Biochemist: The target is a HIRAN domain-containing protein from unclassified Xanthomonadales, possibly just one domain of it: MRRRRMLASLPGLATACGLLAAHTSPTTAAPADLLLLETRIAGAHHYQYARLRQHLSPGAALQLIREPDNRHDHHAVALHWHGRALGYLPRRDNVVIAQLLDRQQPLRAEILSLDDPAEFWEPMTLRVWLPLKPPT

The starting design is a 75-residue minibinder: MTITVYLGPNGGHIEVRNDDDPDAPPPKRDSVKIELKDGVTTITLSRPGIRTRAEEVAFALEAIDKAVAVARALQ

A model of the two together, with the target as the first chain:
């Protein structure tokens, strides 16, 4: 059986959320993006996530902030919400995204889910998208 | 390693299968296959002998570049 995967990490990427299966719905859907990554936030307990958690919701936009001079990870990509640092993309998942950002490729990120912090050390999942149609 | 990119009317996604994946046979040779069926374009790239993370990342970036080029040609 084939596994569906996103660029969540290399190797052994998590199965991608397929947007292609069973989508015979109207062709008038909004312009499509390429889903690159579905992953969990890293380091959230060290930043403002816990303080801001009640203000976050699935679908909220996240800013991807490239930190090439980060002393701990040359490929670091920070996750911000309204200018507030929430955490980072995990190191296992960030190399492709970092290189795309270094190429000036616009990427879009959004919150997928907010899990119970009592049950999950890293409670937020997110998606990263690559727009396939340049803005007019 | 095999990377499959699906490009449909509602967006696309990427699947990666490594050579250590029990659900997929390892590729025997380099290949690129592009199919268009039922409004979905499927791009399948296979490359044997990918052993390091750096090689995996480079191959993933090649697949993404190919997917973007194909998507723009379809517009």
């Amino acid at each position: 059986m084939r596994r569906r995967r996103m660029l969540a990490s290399l190797p052994g990427l998590a199965t991608a959320c397929g947007l292609l299966a069973a989508h015979t719905s109207p062709t008038t859907a909004a312009p499509a993006d390429l889903l690159l990554l579905e992953t969990r936030i890293a380091g959230a307990h060290h930043y403002q996530y816990a303080r801001l958690r009640q203000h976050l919701s699935p679908g909220a936009a996240l800013q991807l902030i490239r930190e090439p001079d980060n002393r701990h990870d040359h490929h670091a990509v920070a996750l911000h919400w309204h200018g507030r640092a929430l955490g980072y993309l995990p190191r296992r998942d960030n190399v492709v995204i970092a290189q795309l950002l270094d190429r000036q490729q616009p990427l879009r990120a959004e919150i997928l889910s907010l899990d119970d912090p009592a049950e999950f050390w890293e409670p937020m999942t997110l998606r990263v998208w690559l727009p396939l149609k340049p803005p007019t | 390693m095999t990377i499959t990119v699906y490009l449909g009317p509602n967006g696309g996604h990427i699947e990666v299968r490594n050579d250590d994946d029990p659900d997929a046979p390892p590729p025997k040779r380099d290949s690129v296959k592009i199919e268009l069926k039922d409004g979905v374009t499927t791009i399948t790239l296979s490359r044997p002998g990918i052993r390091t993370r750096a090689e995996e990342v480079a191959f993933a970036l090649e697949a993404i570049d190919k997917a973007v080029a194909v998507a723009r040609a379809l517009q």

Where does it sit?

Structural biologist: The structures and binding effects here are all computed, not measured. The binder's second strand lies against a target strand, with binder G12 making backbone hydrogen bonds to target D33 and L35, and binder I14 resting on target L34. Along the binder's helix, V57 meets target V95 and V96, L61 meets Q99 and L100, I64 meets L36 and L100, V68 meets L130, and A71 meets L132. Beside this mostly hydrophobic stripe, binder D65 forms a salt bridge with target R103.

Biochemist: Can you tell me whether R53->I + I64->S improves the binder's affinity?

Structural biologist: No, predicted affinity drops sharply. On the helix, R53 hydrogen-bonds to the backbone of target R92, and I64 covers two target leucines. Isoleucine's side chain cannot make that bond, and serine is small and polar, so either edit could explain why this candidate has no reliable placement.

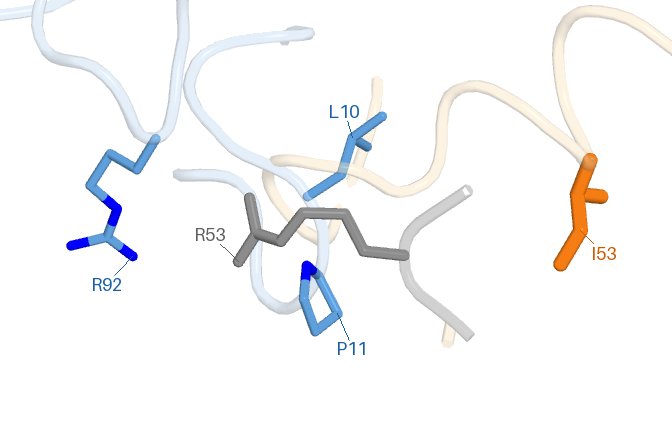
R53->I laid onto the earlier pose, with the old side chain gray, the new one orange, and target L10, P11 and R92 blue. These views use one predicted model apiece and draw its polar contacts as dashes; the text follows the consensus of the predictions, so the two can differ.

Biochemist: Should I expect A67->V + A71->S to boost binding?

Structural biologist: No, expect little change. Helix residue 67 goes from grazing target L34 to resting against L132, while S71 keeps its L132 contact and adds a hydrogen bond to that residue's backbone. Binder V5 gains target L34, but V68 loses L130, so the gains and losses may cancel.

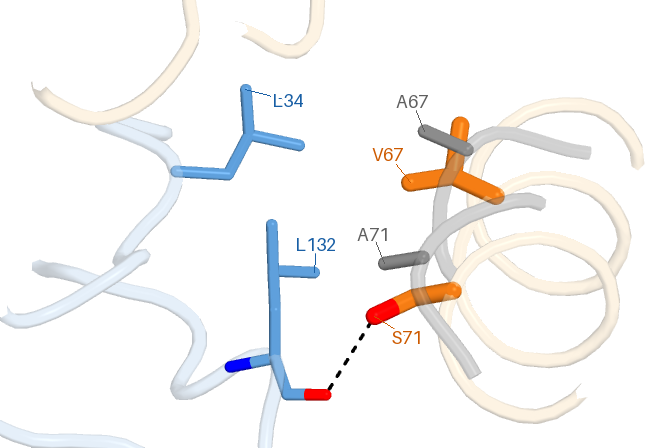
A67->V + A71->S beside target L34 and L132.

Biochemist: Is L61->I predicted to strengthen or weaken binding?

Structural biologist: It is predicted to strengthen it, and this candidate becomes the running best. This helix position keeps target Q99 and trades L100 for V96. The binder shifts, with H13 leaving target G18 and I64 leaving L100. Isoleucine branches nearer the backbone, which may fit the target helix better here.

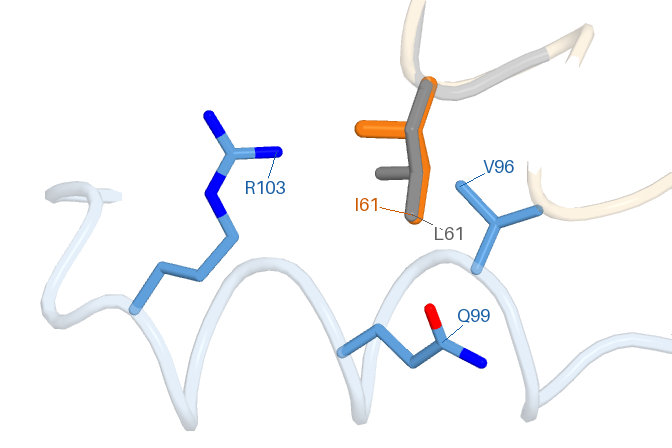
L61->I near target V96, Q99 and R103, with the old binder laid onto the new pose.

Biochemist: With I61 carried forward, does N10->V + D65->S improve affinity?

Structural biologist: No, computed affinity falls steeply, and no dependable pose emerges. Binder N10 lies in a loop without a stable target contact, whereas D65 pairs with target R103. Losing that charge pair is a plausible cause, though the two edits are not separated.

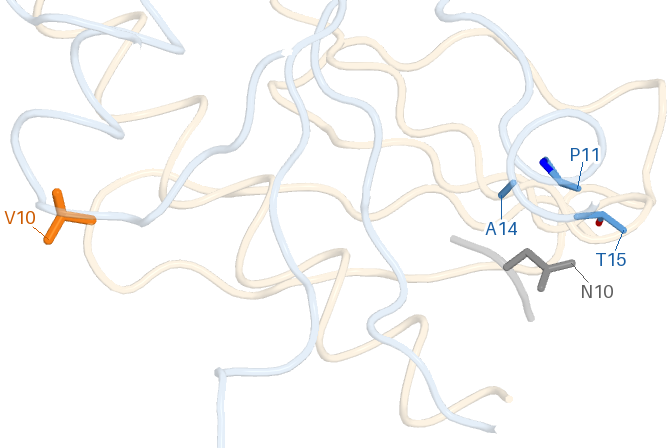
N10->V laid onto the earlier pose, near target P11, A14 and T15.

Biochemist: Should I expect a boost from D65->N alone?

Structural biologist: No, expect a large decline. The salt bridge to target R103 gives way to a faint contact with Q105, and the binder moves. Asparagine is about the size of aspartate but neutral, which suggests that the negative charge is what matters.

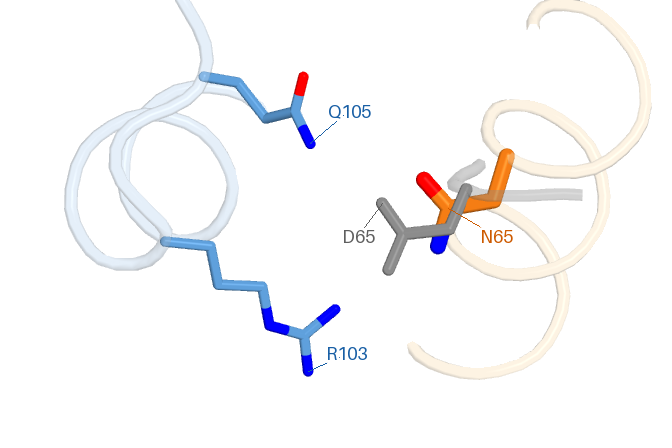
D65->N with target R103 and Q105.

Biochemist: Would L7->A + R72->Q strengthen or weaken binding?

Structural biologist: It is predicted to weaken it greatly. Position 7, on the first strand, only brushes target L132 before and after. Helix residue 72 loses light contacts with target L132 and P134, and the binder shifts, bringing V5 onto target L34. These small changes do not explain so large a loss.

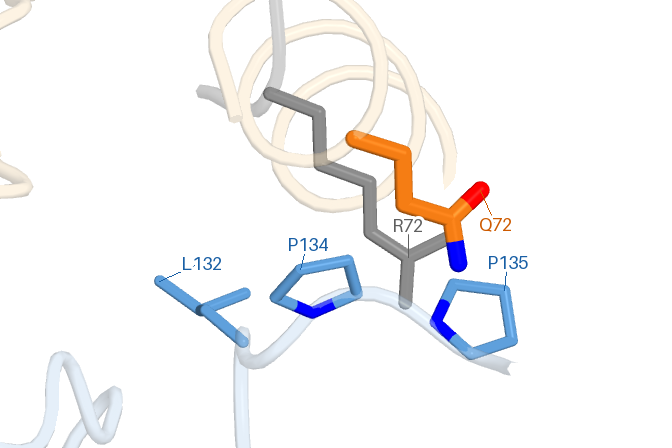
R72->Q near target L132, P134 and P135.

Biochemist: Can you tell me whether N18->R improves affinity?

Structural biologist: No, predicted affinity is steady. This loop residue goes from skimming target R3 to lying against S9. In the shifted pose, binder M1 and V16 reach target L10, and R53 reaches P11. The extra contacts bring no clear benefit, and the edit is not kept.

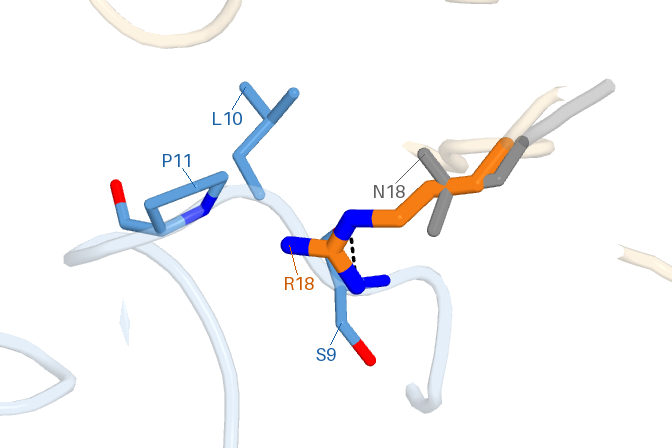
N18->R near target S9, L10 and P11, with the old binder laid onto the new pose.

Biochemist: Is A60->I likely to boost binding?

Structural biologist: No, expect a steep decline. A60, on the helix, only just reaches target V96, and with isoleucine the binder cannot be placed confidently. The added bulk may be hard to accommodate in this particular design.

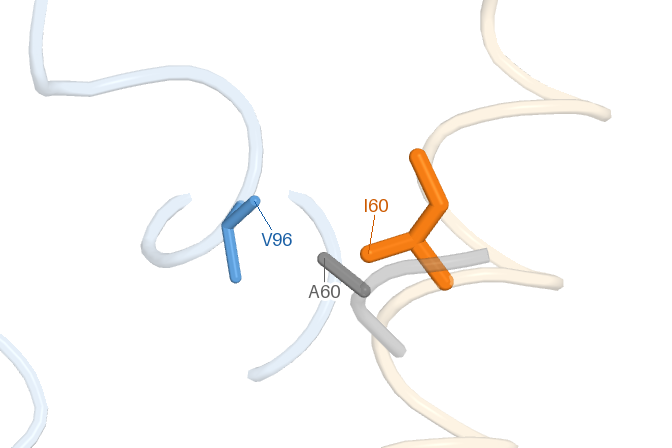
A60->I laid onto the earlier pose, beside target V96.

Biochemist: Is I14->V + E15->R predicted to strengthen or weaken binding?

Structural biologist: The prediction is much weaker binding, with no trustworthy pose. Both sit on the second strand, where I14 leans on target L34 and E15 has no lasting contact in the running best. Valine may fill the space less well, and arginine may be repelled by target R4 and R5, but neither effect is isolated.

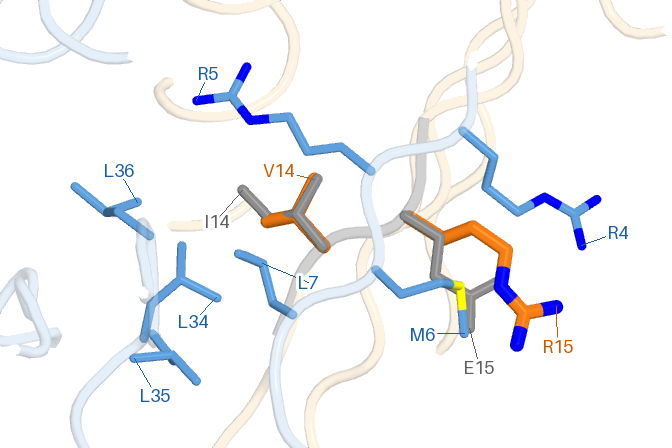
I14->V + E15->R laid onto the earlier pose, near target R4, R5 and L34.

Biochemist: Does N10->A + R17->Q improve affinity?

Structural biologist: No, modelled affinity drops a long way. Binder loop position 10 has no consistent partner either way. On the second strand, glutamine removes a positive charge close to target R4, which ought to ease repulsion. The pose changes, but the contacts leave this result unexplained.

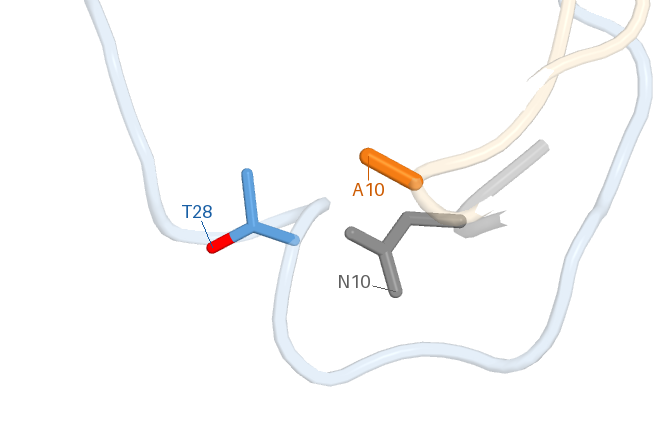
N10->A with target T28, the old binder laid onto the new pose.

Biochemist: Should I expect D21->W + I61->S to boost binding?

Structural biologist: No, expect a severe decline. Serine removes the hydrophobic side chain that meets target V96 and Q99, while tryptophan adds bulk at a loop position that only grazes target R4. The candidate has no convincing placement, and either edit could be responsible.

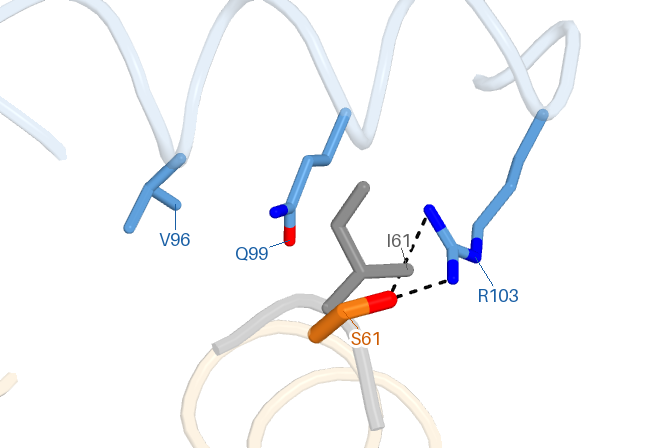
I61->S with target V96, Q99 and R103.

Biochemist: Would H13->Y + L36->E strengthen or weaken binding?

Structural biologist: It is predicted to strengthen it, so both edits join I61 in the running best. On the second strand, H13 merely brushes target L34 and L35, whereas Y13 settles against A16 and L20. As the binder shifts, M1 gains target L10, I14 gains L13, and R53 gains P11. Binder position 36, on the third strand, has no stable target contact before or after. The larger ring plausibly suits this nonpolar patch, but the gain belongs to the pair.

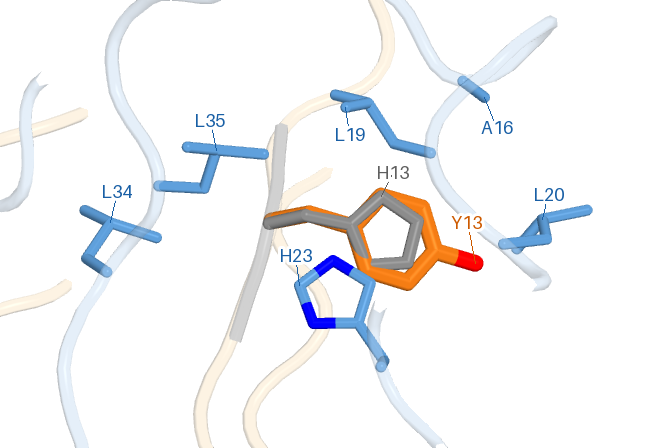
H13->Y near target A16, L20, L34 and L35, with the old binder laid onto the new pose.

Biochemist: On that background, does I64->L improve affinity?

Structural biologist: No, predicted affinity drops sharply. This helix position keeps target L36 and adds L130. Binder V5 gains target L34, while Y13 loses A16. The contacts alone hardly account for the drop; perhaps this leucine-rich surface favors isoleucine's particular shape.

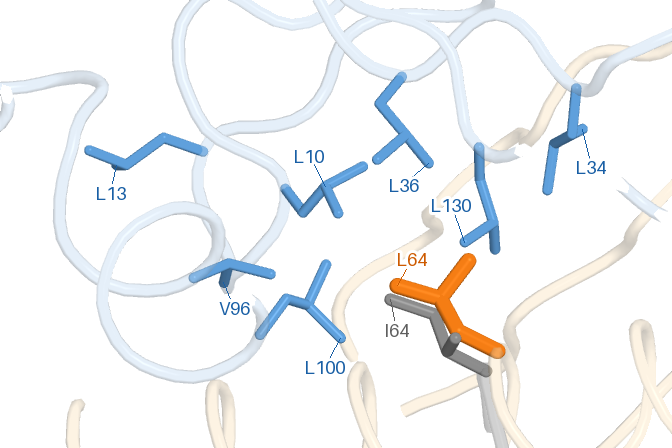
I64->L among target L34, L36, L100 and L130.

Biochemist: Should I expect a boost from L7->V?

Structural biologist: No, expect a decline. Valine on the first strand engages target L132 more fully than leucine does, and binder V5 gains target L34. However, the pose shifts, separating M1 from target L10, Y13 from A16, and R53 from P11. The local gain seems to cost contact along that target loop.

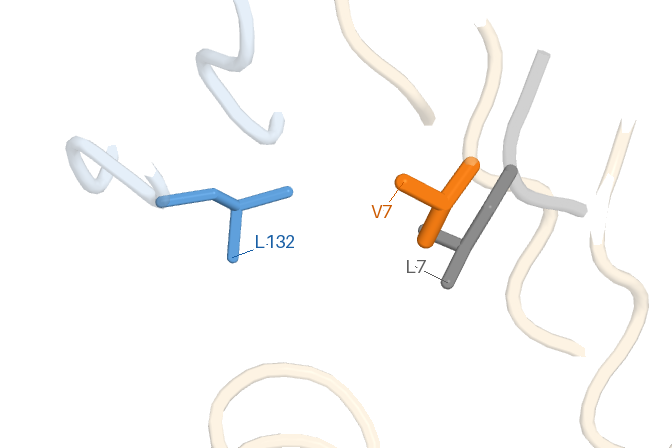
L7->V beside target L132.

Biochemist: Is A60->I + I61->L predicted to strengthen or weaken binding?

Structural biologist: Neither; predicted binding stays about the same. Helix residue 60 trades target L10 and L13 for V96, and residue 61 adds V96 and L100 to its Q99 contact. The binder moves, and D21 gains target R3, but M1 loses L10 and Y13 loses A16 and L20. I60 is tolerated here, so its effect appears to depend on the surrounding sequence.

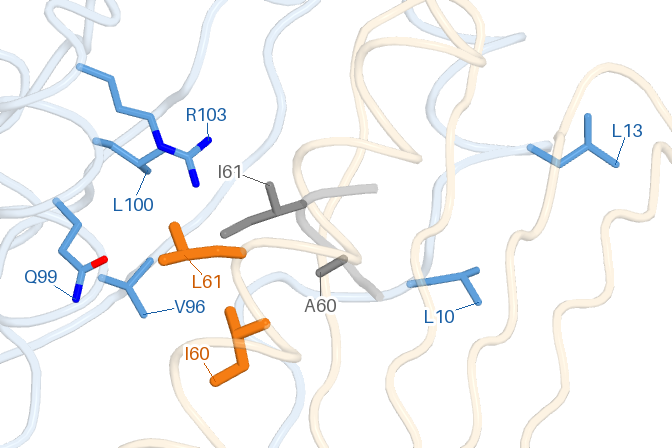
A60->I + I61->L with target L10, L13, V96, Q99 and L100.

Biochemist: Can you tell me whether G12->L improves affinity?

Structural biologist: No, computed affinity falls sharply, with no reliable pose. G12, on the second strand, hydrogen-bonds through its backbone to target D33 and L35. Glycine lets the strands approach closely, and a leucine side chain probably obstructs that pairing.

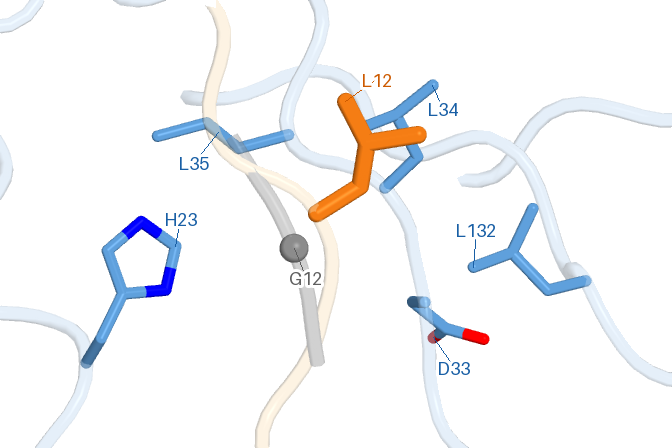
G12->L laid onto the earlier pose, near target D33, L34 and L35.

Biochemist: Should I expect A54->E + A60->I to boost binding?

Structural biologist: No, expect little change, so the running best stands. Helix position 54 has no regular target partner in either form, and residue 60 again swaps target L10 and L13 for V96. With the shift, binder M1 loses target L10, Y13 loses L20, and R53 loses P11. The V96 contact may only offset these losses, and tolerating I60 evidently does not require leucine at 61.

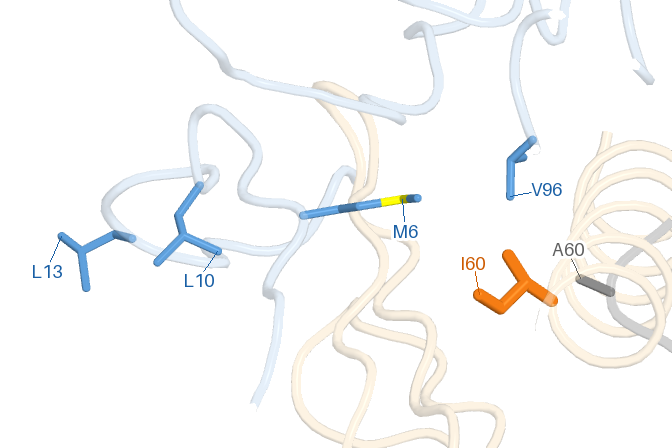
A60->I with target M6, L10, L13 and V96.

Biochemist: Which design is best overall?

Structural biologist: The one carrying H13->Y + L36->E + L61->I, predicted to bind far better than the start, with a confidently modelled interface: MTITVYLGPNGGYIEVRNDDDPDAPPPKRDSVKIEEKDGVTTITLSRPGIRTRAEEVAFAIEAIDKAVAVARALQ

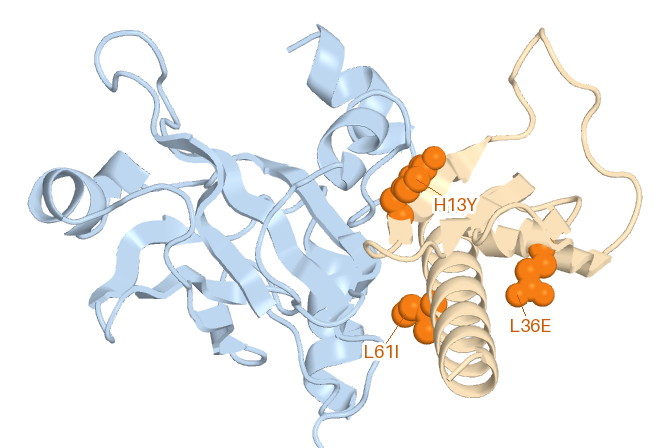
The final complex, with the target pale blue, the binder pale orange, and side chains that differ from the start as orange spheres.

Biochemist: What does this target want from a binder?

Structural biologist: On the binder's strand, the predictions favor glycine at 12 for backbone pairing, a hydrophobic I14 against target L13 and L34, and tyrosine at 13, seen only together with E36, against target A16 and L20. On the helix, they favor isoleucine at 61 and 64 within a nonpolar face that includes V57, A60, V68 and A71, plus a negative charge at 65 for target R103. They argue against bulk at 12, neutralizing 65, or assuming leucine can replace isoleucine at 64. Isoleucine at 60 is neutral at best, and added contacts seem to offer little when the binder loses its hold on the target loop from L10 to A16.